# Substitutions in a minibinder modelled against shikimate kinase

The target is shikimate kinase from Sporolactobacillaceae: METIFLTGFMGAGKSTIARELGRRLSMTVFDTDELVEQFCQKSIPAIFAEEGEAAFRRHESSILRSVAKAGVIVSTGGGIVLDETNRRFMREHGIVIYLHVDPNMAIRRLKNDRSRPLLKNRETAHVFRLMASRLPFYLEADYIVDTTMKSVDTVVDEMIGFLVRHERFWA

The starting design is a 66-residue minibinder: MSKEFFEKALEELSKYADQLSEEDKKIFEKHKEHFEELLEEEGYNSQPVRIKLKFMIDFLKPMISQ

Here is the predicted structure of the unmutated complex.
């Protein structure tokens, strides 16, 4: 089976969705944000504060390449798509599924999540500008699933439906 | 939705874009260009087109209200 890359904005539920998809398909799940933290022995906020965003993006790209093996699910960080070489890598090494969430719903979900340094200012305008920088790249995905107002089970059912019909996934 | 609907929506959105800061206006214009490309490539009722249009509408509201 090919690797499945999940992209999407913060608040889309990528980690929860990835774990359930992995359970149903009996596939190992990696989360790039978690692995960057494990590799660096630091939280992402600490990496940003001590080493800067550019260093985080280099760790992120390196982790992406180290875990993307046949038959795994990779839940990617919300900004991984900003780097064109990451987008090309994911396209060449697997199937990219964008998990879309309505930005207003994402804002409601993220008000209680303090773990994301790029959302320090939680003003509506800041979230929209952040999404604006990423949305064209998210839309390059092979498949799009709108997660807004859907259960995890419904989202995963839709993803499996796309995968069953995908020519190369089962090869 | 029809081609006429999307053309009318873009015309109306563009009127509100004049109220944006120069920085936000540049963001809006880049998204407008991408939306026009999606319309040609994917068609009027495609998922990427609907997501992009909704985003552009929702982008304007908080920026104008500041």
């Amino acid at each position: 089976m090919e690797t499945i890359f999940l992209t999407g904005f913060m608040g889309a539920g990528k980690s929860t969705i990835a774990r359930e998809l992995g359970r149903r398909l009996s596939m190992t799940v990696f989360d790039t944000d978690e692995l960057v933290e494990q590799f660096c022995q630091k939280s992402i906020p600490a990496i940003f504060a001590e080493e800067g965003e550019a260093a985080f993006r280099r760790h992120e790209s390196s982790i992406l390449r180290s875990v993307a093996k046949a038959g795994v699910i990779v839940s990617t960080g919300g900004g991984i798509v900003l780097d064109e070489t990451n987008r090309r890598f994911m396209r060449e090494h697997g199937i990219v599924i964008y998990l879309h969430v309505d930005p207003n719903m994402a804002i409601r979900r993220l008000k209680n999540d303090r773990s994301r340094p790029l959302l320090k200012n939680r003003e509506t305008a800041h979230v929209f500008r952040l999404m604006a920088s990423r949305l064209p790249f998210y839309l390059e995905a092979d498949y799009i699933v709108d997660t807004t107002m859907k259960s995890v089970d419904t989202v995963v059912d839709e993803m499996i439906g796309f995968l069953v019909r995908h020519e190369r996934f089962w090869a | 939705m029809s081609k006429e609907f999307f053309e009318k929506a873009l015309e109306e959105l563009s009127k509100y874009a004049d109220q944006l800061s120069e920085e936000d206006k540049k963001i809006f214009e880049k998204h407008k260009e991408h939306f026009e490309e999606l319309l040609e490539e994917e068609g009027y009722n495609s998922q990427p087109v609907r997501i992009k249009l909704k985003f552009m509408i929702d982008f304007l509201k908080p920026m104008i209200s500041q």

The site on the target is largely helical. It includes Pro103 and Asn104 and a stretch from Thr124 to Leu139, bordered by His100, Ile144 and Asp146 on strands and Asp102 in a loop. The binder meets this surface with helices 2 and 3. All structures and binding effects described here, however plausible, are computed predictions and not measurements. Each candidate is made from the best design so far and compared with it.

## The binder's helices and the target's helical face

The first candidate carries Phe5→Glu/Met63→Ile and is predicted to be much the stronger binder. Position 5, in helix 1, makes no consistent contact with the target as either residue. In helix 3, Met63 rests against the target's Ala125 and Arg129, whereas Ile63 has no lasting contact in this model. Elsewhere, the binder's Ile51 gains a contact with the target's Leu135. These small shifts hardly explain so large a gain, and neither substitution can be credited alone. Both are carried forward.

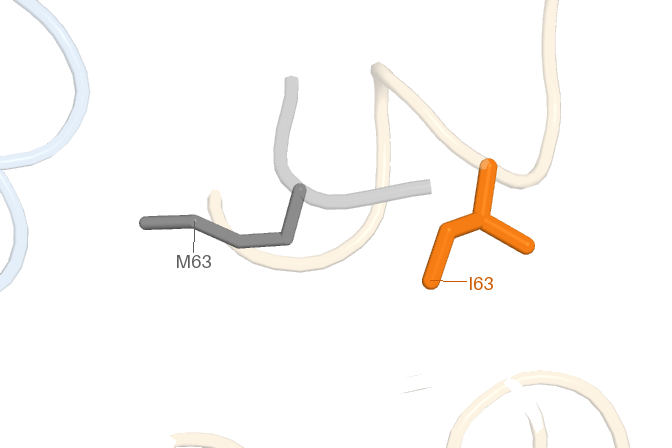
Met63→Ile, with the old binder laid onto the new pose and no target residue near enough to draw; in the close-ups, old side chains are gray, new ones orange and target residues blue. Each close-up shows one of several predicted models, with close polar atoms joined by dashes; a bond that most other predictions lack is treated as absent in the text.

The Asp24→Trp candidate is expected to be a far worse binder than the best design so far. Asp24, in helix 2, forms a salt bridge with the target's Arg129, and the tryptophan variant cannot be placed on the target with confidence. Exchanging a small carboxylate for a bulky neutral ring removes the charge pairing, which probably helps to hold helix 2 in position. Asp24 is retained.

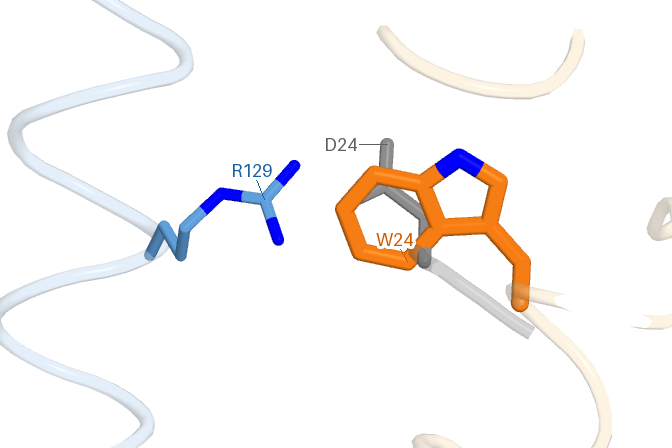
Asp24→Trp, shown with the target's Arg129.

Phe55→Ile, in helix 3, greatly weakens predicted binding. The phenylalanine ring lies in a hydrophobic patch formed by the target's Pro103, Phe128, Met131, Ala132 and Leu135. With isoleucine, no reliable binding arrangement emerges. Although also nonpolar, isoleucine is shorter and branched near the backbone, and it presumably cannot cover the patch as the broad ring does. Phe55 stays.

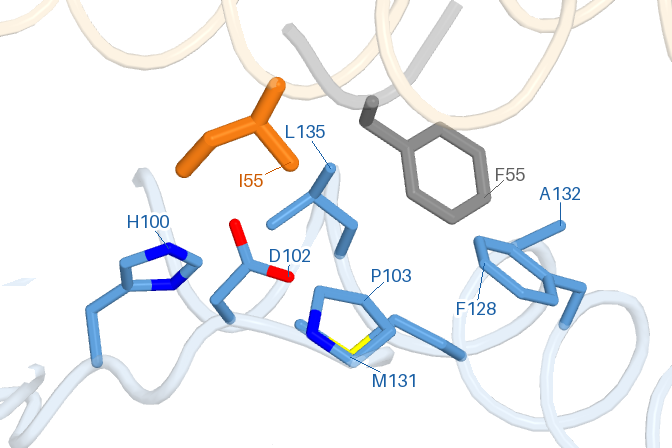
Phe55→Ile, with the variant laid onto the earlier design's pose, among target residues including Pro103, Phe128, Met131, Ala132 and Leu135.

Modelling suggests that, upon His31→Ile, the binder loses much of its affinity. His31, in helix 2, lies against the target's Ala132 and Pro136 and hydrogen-bonds to the backbone of Ala132. The variant's position on the target is uncertain, so its contacts cannot be described. Isoleucine offers neither a flat ring nor a side-chain hydrogen bond, and either loss could matter. The substitution is discarded.

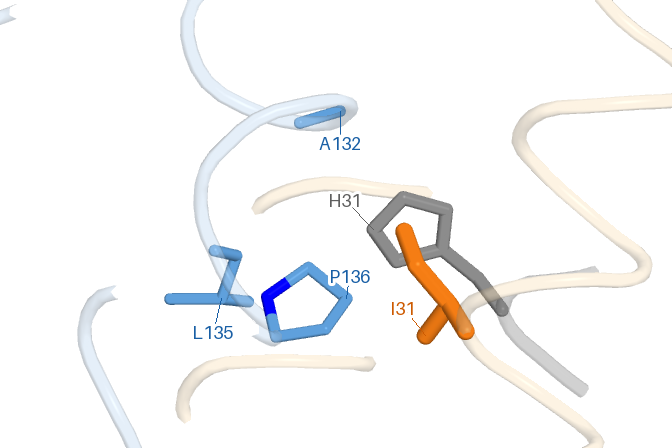
His31→Ile, shown with the target's Ala132, Leu135 and Pro136.

Carrying His34→Asn, the binder is severely impaired in predicted binding. His34, a turn further along helix 2, leans on the target's Pro136 and Leu139, and its replacement again leaves the complex poorly defined. Asparagine preserves some of histidine's polar character but has less surface to lay against these nonpolar residues, a plausible reason for the loss. His34 is kept.

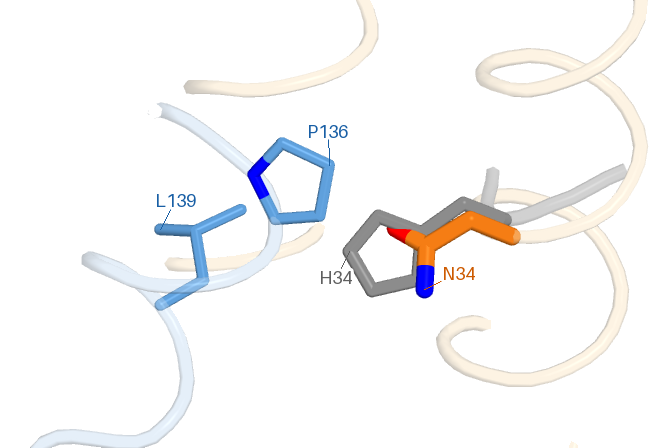
His34→Asn, shown with the target's Pro136 and Leu139.

## The strand at Ile144 and the flank along helix 2

The next candidate introduces Gln47→Leu/Ser65→Asn, and the computed result is enhanced binding. The substitutions lie at opposite ends of helix 3. Position 47 touches the target's Ile144 both before and after, while position 65 has no persistent contact in either model. Leucine is a more natural partner for an isoleucine than the polar glutamine is, but its contribution is not separated from that of Asn65. The pair becomes part of the best design so far.

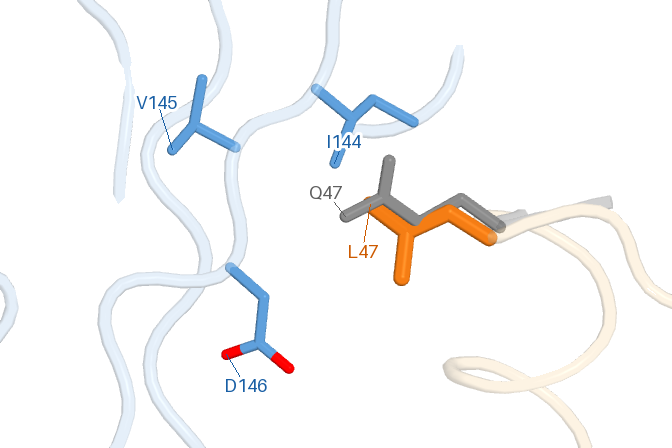
Gln47→Leu, shown with the target's Ile144, Val145 and Asp146.

With Ile27→Leu/His31→Phe, both in helix 2, the candidate is predicted to be much the weaker binder. Ile27 sits against the target's Arg129, which Leu27 only grazes. Phe31 keeps the contact with the target's Ala132 but loses the backbone hydrogen bond, along with the contacts that His31 makes here with Leu135 and Pro136. The binder's Asp58 also loses a hydrogen bond to the target's Asn104. Together with the isoleucine variant at position 31, this suggests that hydrophobicity cannot replace histidine's hydrogen bond, although Leu27 may share the responsibility. Neither substitution is adopted.

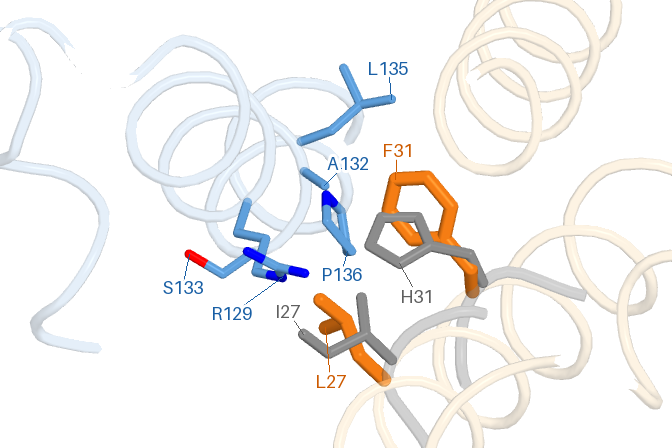
Ile27→Leu/His31→Phe, shown with the target's Arg129, Ala132, Ser133, Leu135 and Pro136.

His34→Asn, now made in the design containing Leu47 and Asn65, gives a worse predicted binder than the best design so far. This time the contacts can be read: Asn34 merely brushes the target's Pro136 and no longer reaches Leu139. The penalty is smaller than before, and the contacts support the inference that asparagine covers too little of this surface. His34 remains.

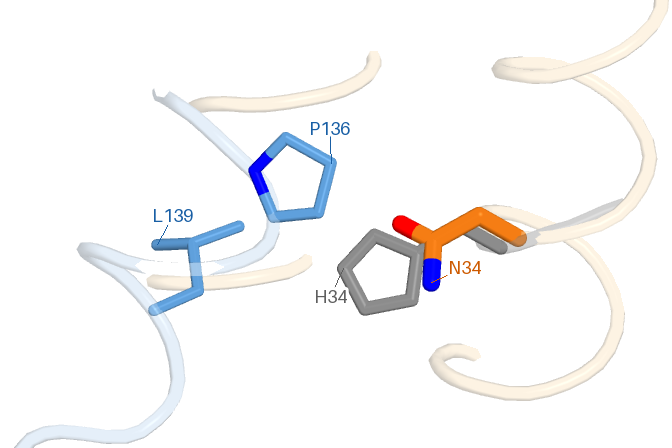
His34→Asn beside the target's Pro136 and Leu139.

Pro48→Met, early in helix 3, weakens binding in the model. Pro48 contacts the target's Ile144, and the longer methionine keeps this contact while extending to Leu139. Meanwhile, the binder's His31 loses touch with the target's Leu135. Proline is well tolerated in the first turn of a helix, and its rigidity may be worth more here than the extra reach of a flexible side chain. Pro48 is retained.

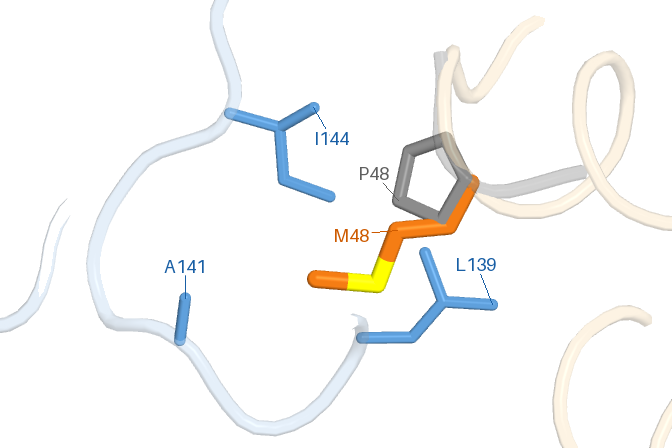
Pro48→Met, shown with the target's Leu139, Ala141 and Ile144.

## Along helix 3 and around Leu139

Upon Pro62→Val, the binder is predicted to gain affinity. Pro62, late in helix 3, touches the target in the starting design but no longer does so consistently in the best design so far. Val62 settles against the target's Thr124, Ala125 and Phe128. Its neighbours engage as well: the binder's Phe59 meets the target's Arg129 and Ala132, and Ile63 meets Ala125, although His31 gives up its contact with Leu135.

Proline lacks the backbone amide hydrogen needed for regular helical bonding, a greater liability this far into a helix than at position 48. Valine restores that hydrogen and supplies a compact nonpolar side chain, which may let the whole segment seat more closely. Val62 is carried forward.

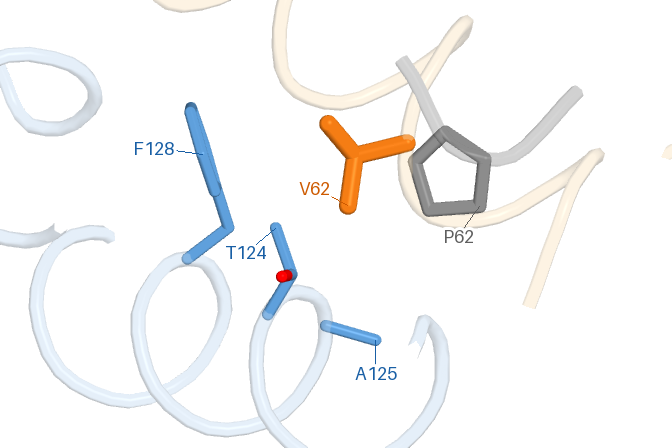
Pro62→Val, with the old binder laid onto the new pose, shown with the target's Thr124, Ala125 and Phe128.

The Lys52→Asn candidate is impaired in computed binding. Lys52, in helix 3, makes only glancing contact with the target's Leu135, Pro136 and Leu139. Asn52 still skims the leucines but loses Pro136, while the binder's His31 regains Leu135. Lysine's long aliphatic stem may shelter this nonpolar edge better, though such faint contacts offer only a weak explanation. Lys52 stays.

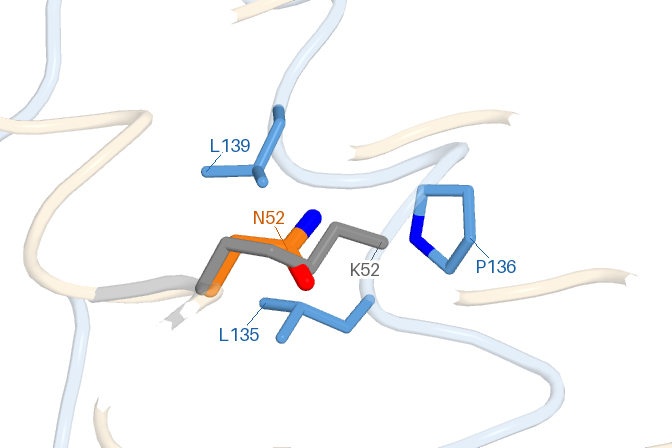
Lys52→Asn, shown with the target's Leu135, Pro136 and Leu139.

His34→Asn is next made in the design containing Val62, and the modelled consequence is weaker binding. Once more, Asn34 keeps only a light touch on the target's Pro136 and loses Leu139. The binder's Lys52 now lies against Leu139, apparently without making up the difference, and a backbone hydrogen bond between the binder's Asn65 and the target's Asn121 disappears. The preference for histidine thus holds in every background examined, and His34 is kept.

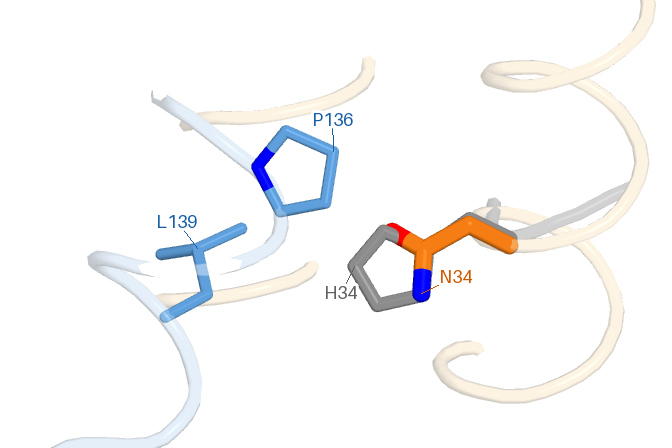
His34→Asn, drawn with the target's Pro136 and Leu139.

The Leu60→Ser candidate is predicted to be the stronger binder. Position 60, in helix 3, has no regular contact with the target as either leucine or serine, so the contacts do not explain the gain. A small polar residue might alter how the binder's own helices fit together, but this is conjecture. Ser60 joins the best design so far.

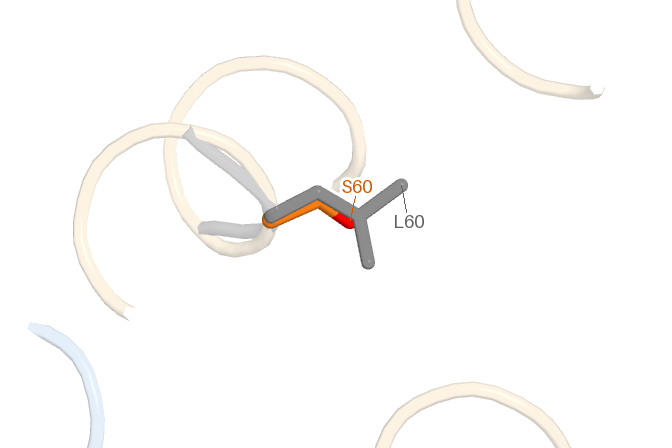
Lys-adjacent position 60 with the substitution Leu60→Ser, where no target residue is close enough to be drawn.

With Lys61→Arg, the candidate is expected to bind about as well as the best design so far. Neither side chain at this helix 3 position engages the target consistently. Both are long and positively charged, so little change is a reasonable result. The substitution is not carried forward.

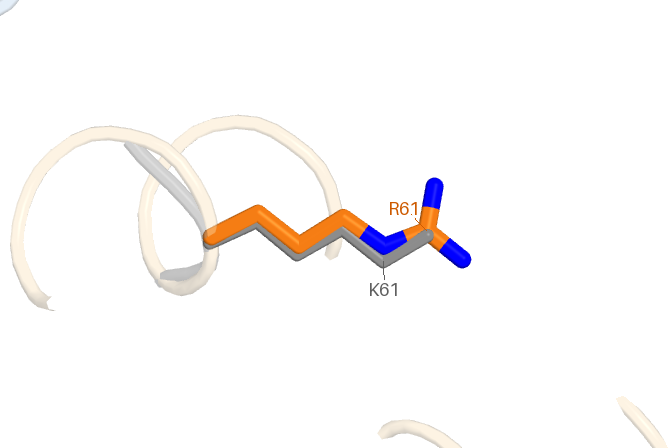
Lys61→Arg, with no target residue near enough to draw.

Met56→Ile, also in helix 3, leaves predicted binding essentially as it is. Neither residue holds a contact with the target, and exchanging one nonpolar side chain for another of similar size appears to be tolerated. Met56 is retained.

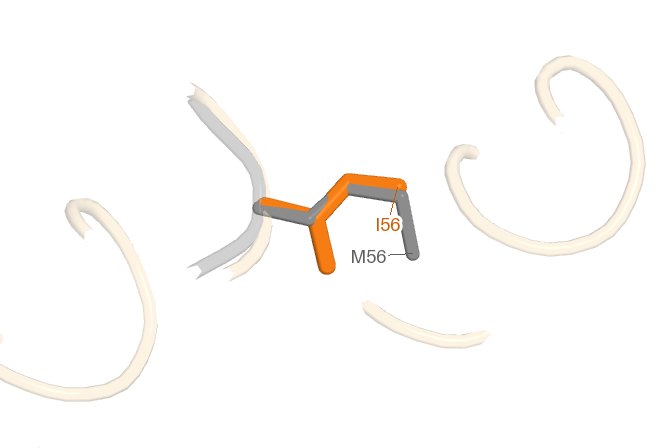
Met56→Ile, with no target residue within drawing distance.

Modelling indicates that, upon Leu38→Thr/Phe55→Tyr, the binder loses affinity. Leu38, in helix 2, lightly touches the target's Leu139, and Thr38 does not maintain that contact. Tyr55 occupies the same hydrophobic patch as Phe55 and adds hydrogen bonds to the backbone of the target's Phe128 and Ala132. However, the binder's His34 loses the target's Leu139 and Phe59 loses Ala132, while Lys52 gains Leu139. Burying a hydroxyl may cost more than its hydrogen bonds return, or the smaller Thr38 may loosen helix 2; the paired change cannot distinguish these possibilities. Both substitutions are set aside.

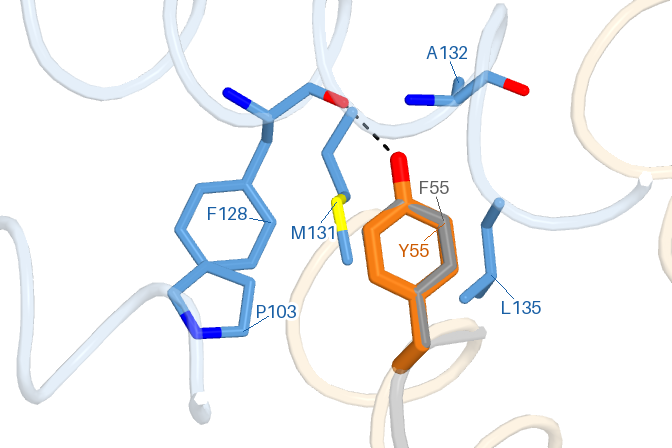
Phe55→Tyr, shown with the target's Pro103, Phe128, Met131, Ala132 and Leu135.

## The interface as a whole

The best design overall carries Phe5→Glu/Gln47→Leu/Leu60→Ser/Pro62→Val/Met63→Ile/Ser65→Asn. It is predicted to bind far better than the starting design, and its interface is modelled with confidence.

Its sequence is: MSKEEFEKALEELSKYADQLSEEDKKIFEKHKEHFEELLEEEGYNSLPVRIKLKFMIDFSKVIINQ

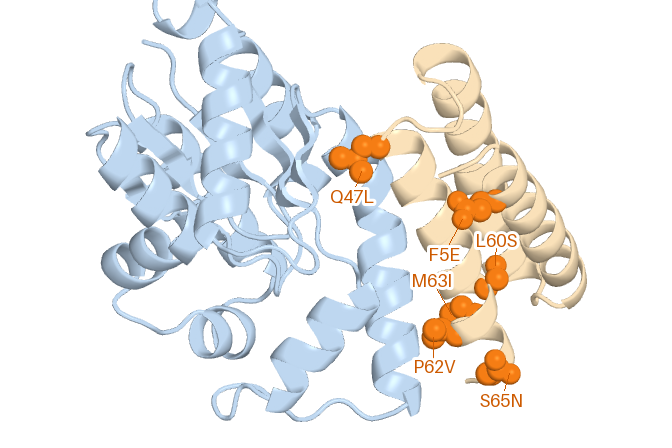
The final complex, with the target in pale blue, the binder in pale orange and the side chains that differ from the start as orange spheres.

The predictions favor a binder that places an aromatic ring, Phe55, in the target's patch around Phe128, Met131 and Leu135. Along helix 2, they favor the acidic Asp24 opposite the target's Arg129, His31 hydrogen-bonded to the backbone of Ala132, and His34 covering Pro136 and Leu139. Along helix 3, the preferred design offers nonpolar side chains: Leu47 and Pro48 at the target's Ile144, Ile51 at His100 and Leu135, and Phe59, Val62 and Ile63 across the surface from Thr124 to Ala132. Of these, only Val62 is shown to bring a predicted gain by itself. The binder's Lys54 pairs with the target's Asp102, and Asp58 hydrogen-bonds to Asn104 despite lying near the like-charged Asp102, but neither position has been varied.

The predictions argue against replacing the acid at 24 with a bulky neutral ring, the histidine at 31 with a purely hydrophobic residue, or the side chains at 34, 52 and 55 with smaller ones. They favor keeping proline near the start of helix 3 while avoiding it at position 62. Added contacts alone are a poor guide, since the candidates containing Met48 and Tyr55 both make new ones and are still predicted to bind more weakly.